# Antibody substitutions on the surface of ribosomal protein bS6

## The surface covered by the binder

The target was bS6, a protein of the small ribosomal subunit, from a Chlamydiota bacterium. The starting antibody covered a mixed surface. A helix offered Glu30, Phe33, Thr37 and Gln39, neighbouring strands offered Val7, Glu42, Lys44, Lys45, Glu72 and Pro74, and loops added Lys3, Gln4, Gln5 and Gly40. Greasy patches therefore lay beside both acidic and basic side chains.

The binder was an antibody Fv with a heavy chain (HC) and a light chain (LC), each numbered sequentially from its first residue. All structures and binding effects described here were computed, not measured.

Target: MSKQQRVRLYEGMYILKSTLGEEAHQKALERIFGIITAQGGEVKKLFDMGRRRLAYEIKENREGHYILIFFEAPSSGLIEINRENGFHEDLLRSMIITAEVVPEEISFKQLVQV

Starting binder: VH: QVQLQQSRAELARPGASVKMSCKASGYTLDLGLLQWVKQRPGQALEWIGYITSLIGLTKNNQKFKDKATLTADKSSSTAYMQLSSLTSDDSAVYYCARRRRRLGYWGQGTTLTVSS VL: DIVLTQSPAILSVTPGDSVSLSCRASQSVKSILHWYQQRSHESPRLLITYASNLASGIPSRFSGNGSGTDFTLNINSVETEDFGMYFCQQLPGSSWTFGGGTKLEIK

Co-folded model of the target and the binder:
């Protein structure tokens, strides 16, 4: 019996280096999107949450640029997405969970300070 | 009814540029992740690139990086492809296509004829 | 770029026959491979997503299987409207390349 790919909605918190110039930041985003699209996924919405202090130092950074991305992807693709995110040198951290809806707005209180 | 409607056929001279459009219509279809595809008469489909209409991020087939420029206007639900420095090899039908999950949408195609 | 090789290039059959179309990738695309049908003078139409998921509105006589590098599109009991071109497309590569196509024609 052929395995059917189930596409689901995910919410990913992405923390980029806050020291990137505008062009480098754009390229870092392009890579994040490309990692998702390589699994047949699609970004649905992006919230730029700005610079924030990290709870602890990551890759010699004490501050990060927080971006919340809602995307669809097959569940089987999450392993590869997480793996490729780990190779992204400008991405300090990412954390992906399932989501029920794509919200219209996001406030800092809803994000529960990551 | 959800559809991708493409602009009319184009006739152009070598060395010119053309800009063709792809408009999403219907209540639930956004442009989303939209790909562009070339097909010369009697030949296979050839991927040009995609655009993420949400923020205008693109990815191009290296073959087309200096040939095709992809843009989108989210407010009008319209994507555009500009082809530059036209030659006879650019004569083809060009499709836009959108897939979300198991739903697939293709435009009707825009025919480009490049002749002297 | 990942190259997709479709075979046979032409497949001549009689309505009612069951057929299999092959798509082989030059490197693994896992299951991220889609199939399209294109009838004469028409736009392509999505048939199969992720190697085996039937697209919305597609008859159950179509099915797909495979993973990695070897993929098959099956048509049980070909109907007259099934004649045309069939293409596979992969997404994991740097370009979302298509195969060269298989023409399904009446014998």
């Amino acid at each position: 019996m052929s395995k059917q790919q189930r596409v689901r909605l995910y919410e990913g918190m992405y923390i980029l280096k806050s020291t990137l110039g505008e062009e480098a930041h754009q390229k870092a985003l392009e890579r994040i999107f490309g990692i998702i699209t390589a699994q047949g996924g699609e970004v649905k919405k992006l919230f730029d949450m700005g610079r924030r202090r990290l709870a602890y130092e990551i890759k010699e950074n004490r501050e990060g640029h927080y971006i919340l991305i809602f995307f669809e992807a097959p569940s089987s693709g999450l392993i590869e997405i997480n793996r490729e995110n780990g190779f992204h040198e400008d991405l300090l951290r990412s954390m992906i969970i399932t989501a029920e809806v794509v919200p219209e707005e996001i406030s800092f209180k809803q994000l529960v300070q990551v | 009814q959800v559809q991708l409607q493409q602009s009319r056929a184009e006739l152009a001279r070598p060395g010119a540029s053309v800009k063709m459009s792809c408009k999403a219509s219907g209540y639930t279809l956004d442009l989303g992740l939209l790909q562009w595809v070339k097909q010369r008469p009697g030949q296979a489909l050839e991927w040009i690139g995609y655009i993420t209409s949400l923020i205008g991020l693109t990815k191009n087939n290296q073959k087309f990086k200096d040939k095709a420029t992809l843009t989108a206007d989210k407010s009008s639900s319209t994507a555009y492809m500009q082809l530059s420095s036209l030659t006879s090899d650019d004569s083809a039908v060009y499709y836009c296509a959108r897939r979300r999950r198991r739903l697939g949408y293709w435009g009707q195609g825009t025919t480009l004829t490049v002749s002297s | 770029d990942i190259v997709l090789t479709q075979s046979p290039a032409i497949l001549s059959v009689t309505p009612g026959d069951s057929v299999s179309l092959s798509c082989r990738a030059s490197q693994s695309v896992k299951s991220i491979l889609h199939w399209y049908q294109q009838r004469s003078h028409e736009s392509p139409r999505l048939l199969i997503t992720y190697a085996s998921n039937l697209a919305s509105g597609i008859p159950s006589r179509f099915s797909g299987n495979g993973s990695g590098t070897d993929f098959t599109l099956n048509i049980n009991s070909v109907e007259t409207e099934d004649f045309g071109m069939y293409f596979c497309q992969q997404l994991p590569g740097s370009s979302w390349t298509f195969g060269g196509g298989t023409k399904l024609e009446i014998k």

## LC Ile32Met and LC Tyr50Gln

The first candidate combined two light-chain substitutions, LC Ile32Met in CDR-L1 and LC Tyr50Gln in CDR-L2. It gave a large predicted loss, and the starting design remained the incumbent. LC Ile32 had rested on target Gln39, while LC Tyr50 had covered Gln5, Gly40 and Pro74 and hydrogen-bonded to the Gly40 backbone. Neither new side chain was placed reliably. Losing the aromatic ring may have mattered, but the pair was not separated.

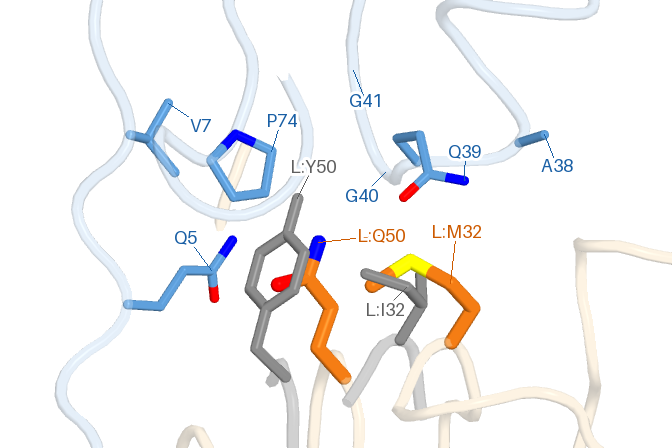
In this close-up of LC Tyr50Gln and LC Ile32Met, old side chains are gray, new ones orange and target residues, including Gln5, Gln39, Gly40 and Pro74, blue. Dashes in these pictures mark polar contacts in a single prediction; the text counts only contacts that most of the models share.

## HC Arg101Lys and LC Leu91Arg

This candidate paired HC Arg101Lys in CDR-H3 with LC Leu91Arg in CDR-L3. Predicted affinity was far lower than the incumbent's, so neither change was kept. HC Arg101 had formed a salt bridge with target Glu72, and had contacted Val7 and hydrogen-bonded to its backbone. LC Leu91 had only grazed Thr37, Ala38 and Gly40. Lysine preserves the positive charge, so charge alone may not be enough at HC 101, although the added LC arginine could equally be to blame.

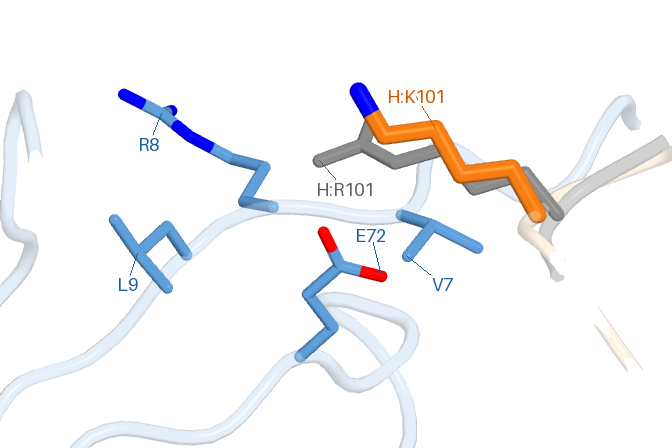
HC Arg101Lys is laid onto the earlier design's pose, with target residues Val7, Arg8, Leu9 and Glu72.

## HC Gly32Asp and LC Asn53Ser

HC Gly32Asp in CDR-H1 was tried with LC Asn53Ser in CDR-L2. The result was a large predicted loss, and the incumbent stood. HC Gly32 had sat at the margin of target Glu42; LC Asn53 had lain against Gln4 and Gln5 and hydrogen-bonded to the Gln5 backbone. An aspartate near Glu42 would place two negative charges close together, a plausible but unproven cause.

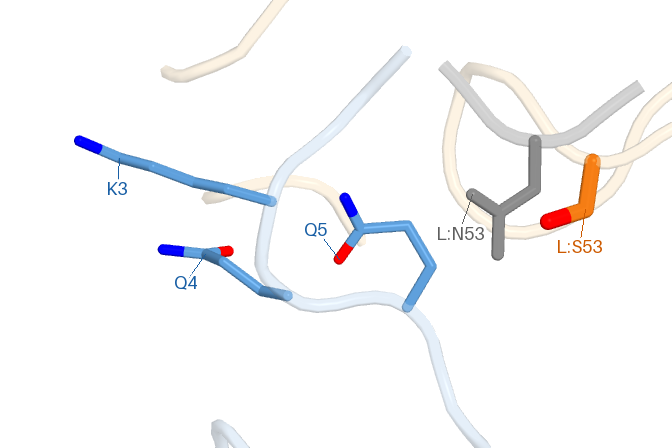
LC Asn53Ser is shown near target residues Lys3, Gln4 and Gln5.

## LC Tyr50His and LC Leu91Met

Here LC Tyr50His was joined by LC Leu91Met. Predicted affinity fell far below the incumbent's, and both substitutions were dropped. The tyrosine had spanned target Gln5, Gly40 and Pro74, whereas LC Leu91 made only marginal contact with Thr37, Ala38 and Gly40. Histidine is aromatic but smaller and more polar, so it may have covered this patch less well. No dependable contacts were modelled for either replacement.

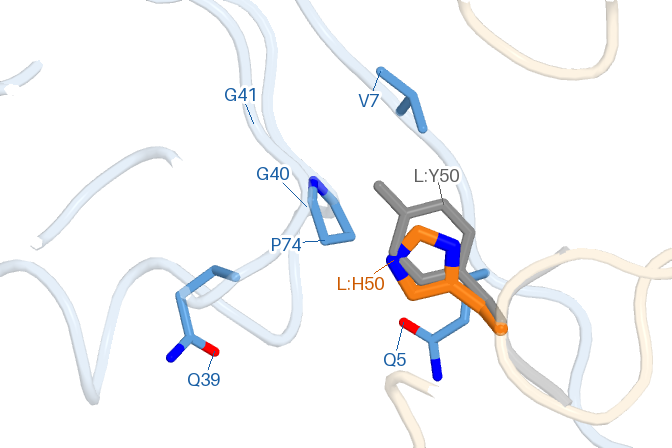
LC Tyr50His is laid onto the earlier design's pose, near target residues Gln5, Gln39, Gly40 and Pro74.

## LC Asn53Tyr and LC Leu91Asp

The next candidate carried LC Asn53Tyr and LC Leu91Asp. It too showed a large predicted loss against the incumbent and was set aside. LC Asn53 had made compact polar contact with target Gln4 and Gln5, a space that a bulky tyrosine may not fit. LC Leu91Asp also put a charge beside the largely uncharged Thr37, Ala38 and Gly40. The two effects cannot be told apart.

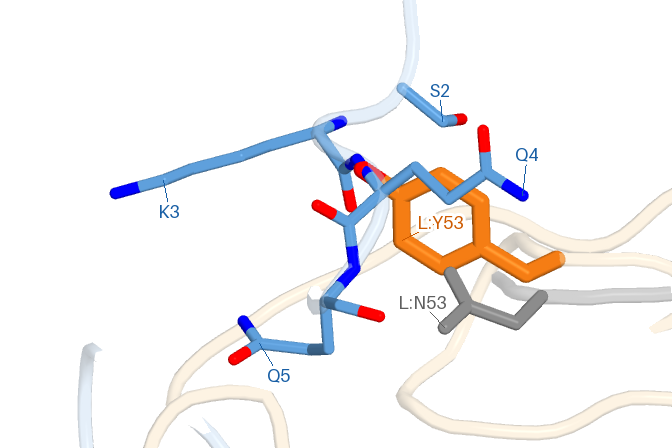
LC Asn53Tyr is laid onto the earlier design's pose, with target residues Ser2, Lys3, Gln4 and Gln5.

## HC Tyr50Val and HC Arg98Tyr

Two heavy-chain substitutions came together: HC Tyr50Val in CDR-H2 and HC Arg98Tyr in CDR-H3. The candidate was predicted to bind far more weakly, leaving the incumbent in place. HC Tyr50 had both covered target Thr37 and hydrogen-bonded to it. HC Arg98 had paired with Glu42 despite having Lys44 nearby. Tyrosine carries no positive charge to balance Glu42, which may explain part of the loss.

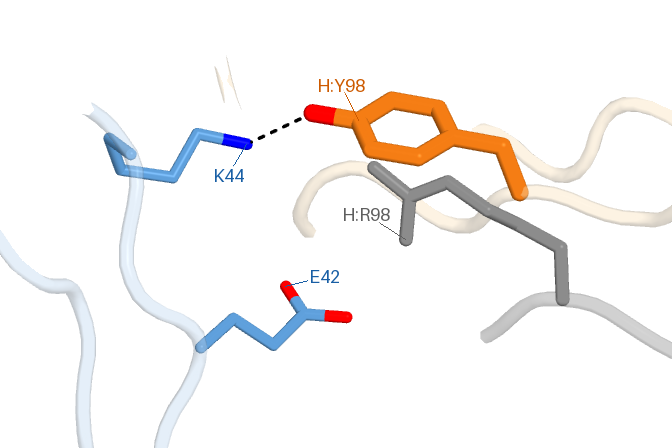
HC Arg98Tyr is shown with target residues Glu42 and Lys44.

## HC Arg98His and LC Pro92Tyr

HC Arg98His was tested alongside LC Pro92Tyr in CDR-L3. There was again a large predicted loss, and the incumbent was unchanged. The arginine's salt bridge with target Glu42 was at stake; LC Pro92 had merely skirted Ala38. Histidine is smaller and usually carries little positive charge, so it was probably a poorer partner for Glu42, though the bulky tyrosine on the light chain may also have contributed.

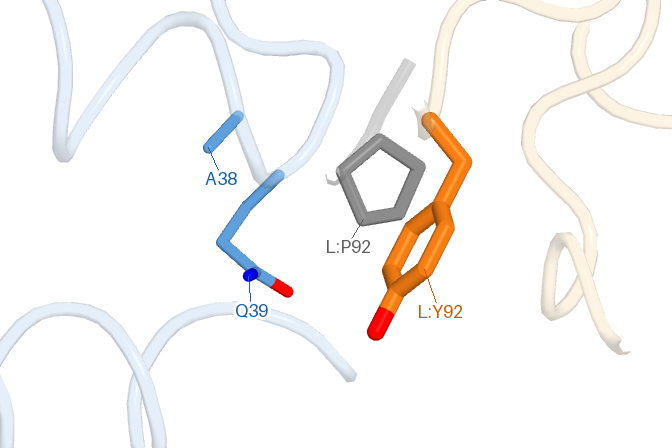
LC Pro92Tyr is shown with target residues Ala38 and Gln39.

## LC Ser31Leu and LC Tyr50Val

This light-chain pair consisted of LC Ser31Leu in CDR-L1 and LC Tyr50Val in CDR-L2. Predicted affinity was far lower, and the incumbent was retained. LC Ser31 had been a peripheral neighbour of target Gln5. LC Tyr50 had reached Gln5, Gly40 and Pro74 and hydrogen-bonded to the Gly40 backbone. Valine is smaller and has no polar side-chain group, so it could not replace that hydrogen bond.

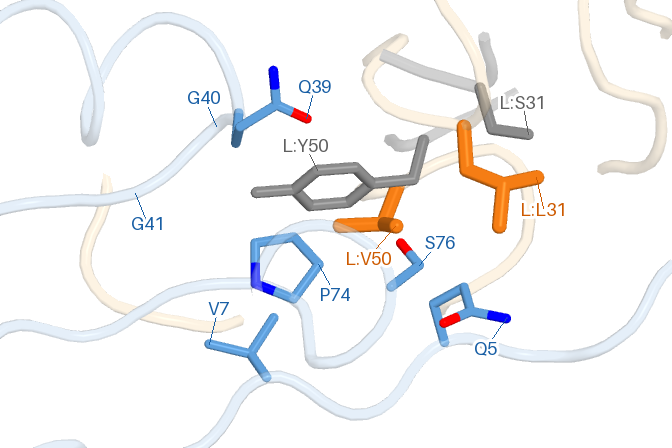
LC Tyr50Val and LC Ser31Leu are shown among target residues including Gln5, Gln39, Gly40 and Pro74.

## HC Tyr50Gln and HC Arg101Asn

HC Tyr50Gln was combined with HC Arg101Asn. The outcome was a large predicted loss, and the incumbent was kept. HC Tyr50 had served target Thr37, while HC Arg101 had linked Val7 and Glu72. Asparagine is uncharged and cannot form the salt bridge with Glu72, a likely weakness, but the simultaneous change at HC 50 prevents a firm assignment.

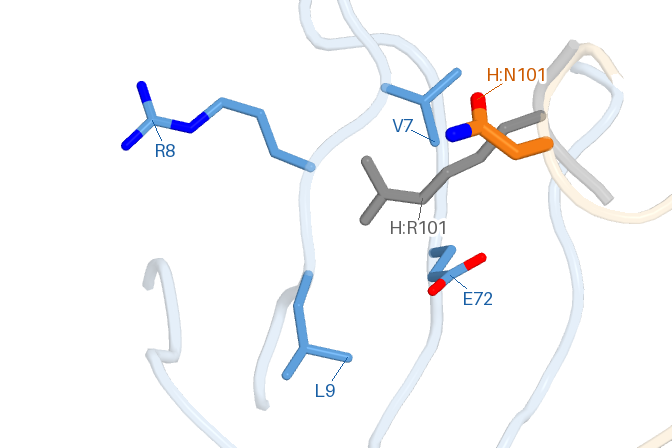
HC Arg101Asn is laid onto the earlier design's pose, with target residues Val7, Arg8, Leu9 and Glu72.

## LC Asn53Ser and LC Leu91Met

LC Asn53Ser and LC Leu91Met, each seen earlier with a different partner, were now combined. This candidate showed a predicted gain and became the incumbent. LC Ser53 kept the hydrogen bond to the target's Gln5 backbone and contact with Gln4, but gave up packing against Gln5. LC Met91 still only brushed Thr37. Elsewhere, HC Leu54 gained contact with Phe33 and Val43, while HC Tyr50 lost its hydrogen bond to Thr37. The local contacts do not clearly explain the gain.

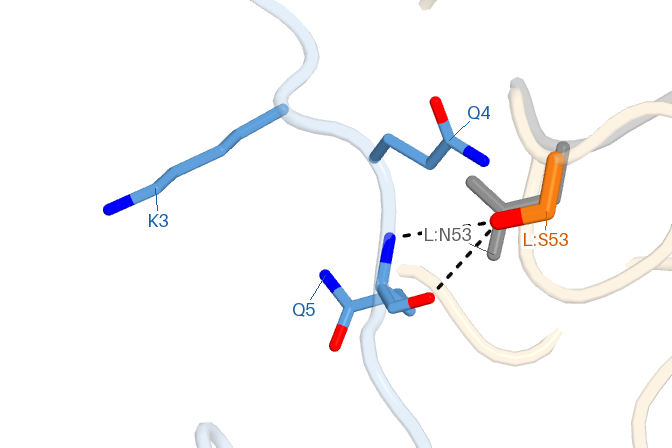
LC Asn53Ser is shown with target residues Lys3, Gln4 and Gln5.

## HC Arg100Asp and LC Ser53Asn

Starting from that incumbent, HC Arg100Asp reversed a charge in CDR-H3 and LC Ser53Asn restored the original residue. Predicted affinity was higher again, and both changes were carried forward. HC Arg100 had paired with target Glu72 but sat near the like-charged Lys44. HC Asp100 paired with Lys44 instead, though it lay close to Glu42 and Glu72. LC Asn53 regained its packing against Gln5. Relief of the clash of charge with Lys44 may have helped, but the pair was not separated.

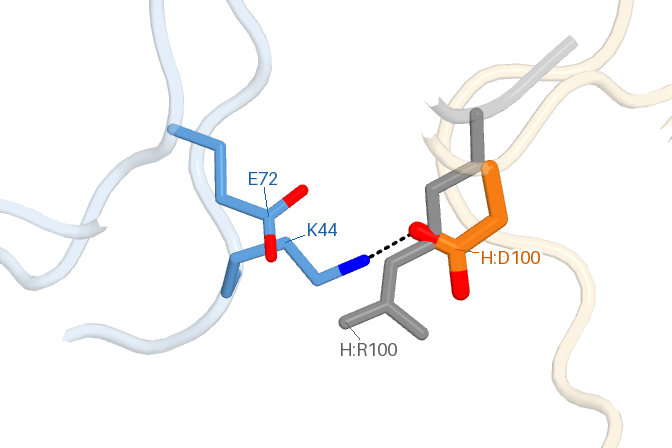
HC Arg100Asp is shown with target residues Lys44 and Glu72.

## HC Gly32Tyr and HC Leu54Glu

HC Gly32Tyr and HC Leu54Glu were introduced together. The candidate suffered a large predicted loss and was not adopted. HC Tyr32 gained contact with target Lys44, but HC Glu54 gave up the packing of leucine against Phe33, Val43 and Lys44, leaving only a slight approach to Lys45. HC Arg98 also lost its salt bridge with Glu42. A charged side chain was probably ill-suited to the greasy patch at Phe33 and Val43.

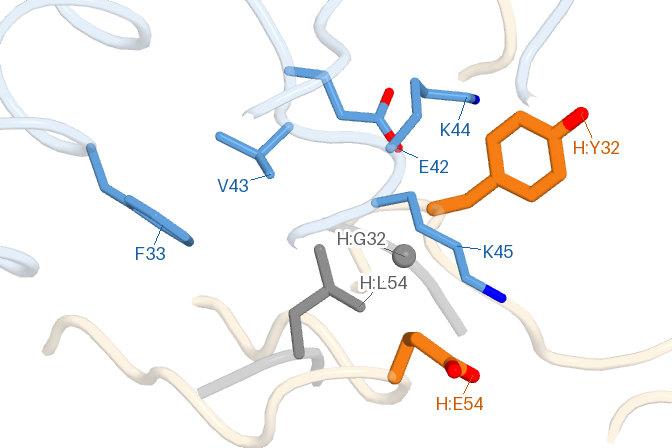
HC Leu54Glu and HC Gly32Tyr are shown with target residues Phe33, Glu42, Val43, Lys44 and Lys45.

## HC Leu33Ile and LC Ser52Arg

HC Leu33Ile in CDR-H1 was paired with LC Ser52Arg in CDR-L2. Predicted affinity was essentially unchanged, and the incumbent was retained. HC Ile33 still packed against target Glu42, although the backbone hydrogen bond from this position was lost. LC Arg52 kept the hydrogen bond to the Lys3 backbone. These similar contacts fit the near-even result, though small opposing effects cannot be excluded.

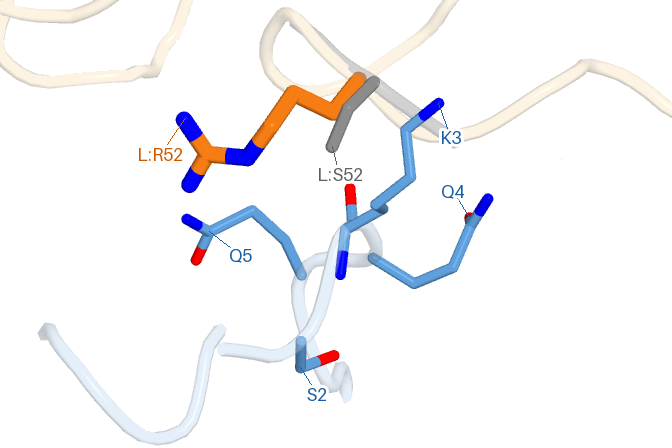
LC Ser52Arg is shown with target residues Ser2, Lys3, Gln4 and Gln5.

## HC Leu33Tyr and LC Leu91Ala

This candidate brought in HC Leu33Tyr and LC Met91Ala, the latter amounting to Leu91Ala relative to the starting design. It produced a further predicted gain and replaced the incumbent. HC Leu33 had touched only target Glu42; HC Tyr33 reached Thr37, Glu42 and Val43 and hydrogen-bonded to the Val43 backbone. LC Ala91, like methionine, merely neared Thr37. The larger, partly polar aromatic side chain is the likelier contributor, but it was not tested alone.

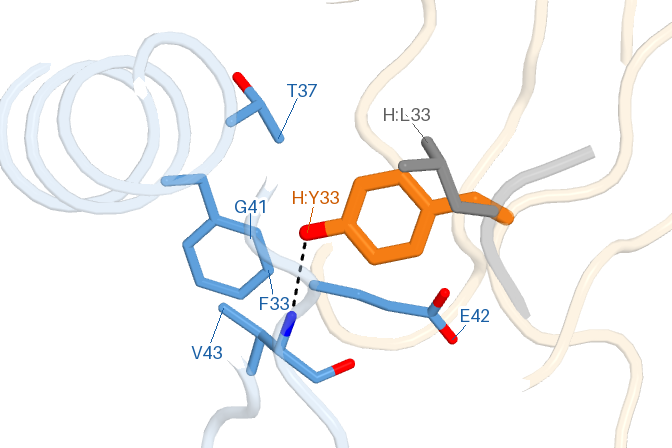
HC Leu33Tyr is shown with target residues Phe33, Thr37, Gly41, Glu42 and Val43.

## HC Leu57Phe and LC Pro92Gly

HC Leu57Phe in CDR-H2 was tried with LC Pro92Gly in CDR-L3. A plain predicted loss followed, and neither substitution was kept. HC Phe57 packed against target Glu30 and Phe33, just as leucine had. LC Gly92 retained a faint contact with Ala38 but no longer neared Thr37. The contacts offer little explanation for the size of the loss.

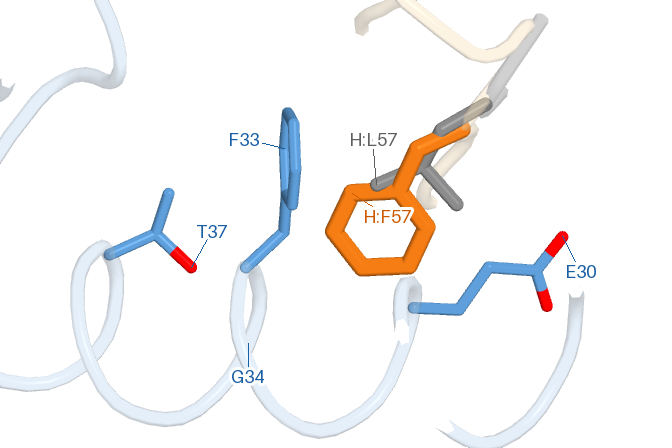
HC Leu57Phe is shown with target residues Glu30, Phe33, Gly34 and Thr37.

## The final design

The best design was the one that introduced HC Tyr33 and LC Ala91. Relative to the start it carried HC Leu33Tyr, HC Arg100Asp and LC Leu91Ala, with LC 53 back to asparagine. Overall, it showed a large predicted gain.

Final binder: VH: QVQLQQSRAELARPGASVKMSCKASGYTLDLGYLQWVKQRPGQALEWIGYITSLIGLTKNNQKFKDKATLTADKSSSTAYMQLSSLTSDDSAVYYCARRDRRLGYWGQGTTLTVSS VL: DIVLTQSPAILSVTPGDSVSLSCRASQSVKSILHWYQQRSHESPRLLITYASNLASGIPSRFSGNGSGTDFTLNINSVETEDFGMYFCQQAPGSSWTFGGGTKLEIK

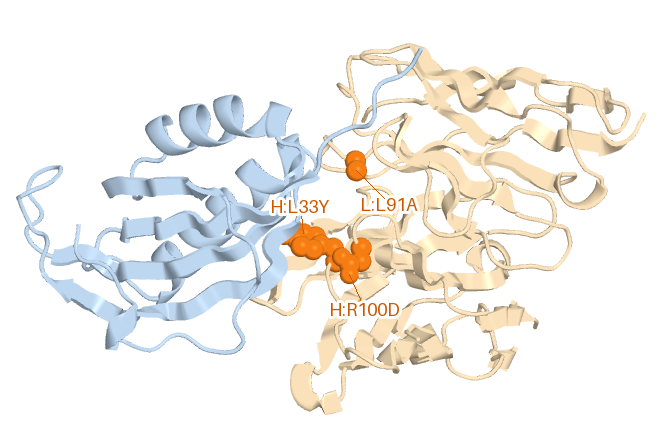
The whole final complex is shown with the target pale blue, the binder pale orange and the side chains that differ from the start as orange spheres.

## What this target wants from a binder

The predictions favor a greasy heavy-chain surface against the target's helix and adjoining strand. HC Leu54, Ile55 and Leu57 met Phe33, with HC Tyr33 extending the contact to Thr37 and Val43. Leucine is the safer choice at HC 54 and 57: glutamate at 54 and phenylalanine at 57 both appeared in losing candidates, though each had a partner. HC Gly32 is also best left alone, since aspartate and tyrosine both accompanied large predicted losses.

Charge should be matched residue by residue. Arginine is favored at HC 98 opposite Glu42 and at HC 101 opposite Glu72, while aspartate at HC 100 suits Lys44. No replacement at HC 98 or 101 was tested alone, so these preferences remain provisional.

On the light chain, Tyr50 is the clearest residue to preserve: glutamine, histidine and valine all came with large predicted losses, each beside a different second change. LC 53 favors a small polar side chain, either asparagine or serine, over tyrosine. LC 91 tolerated methionine and alanine in improved candidates, whereas arginine and aspartate appeared only in poor ones, so a charge there is best avoided.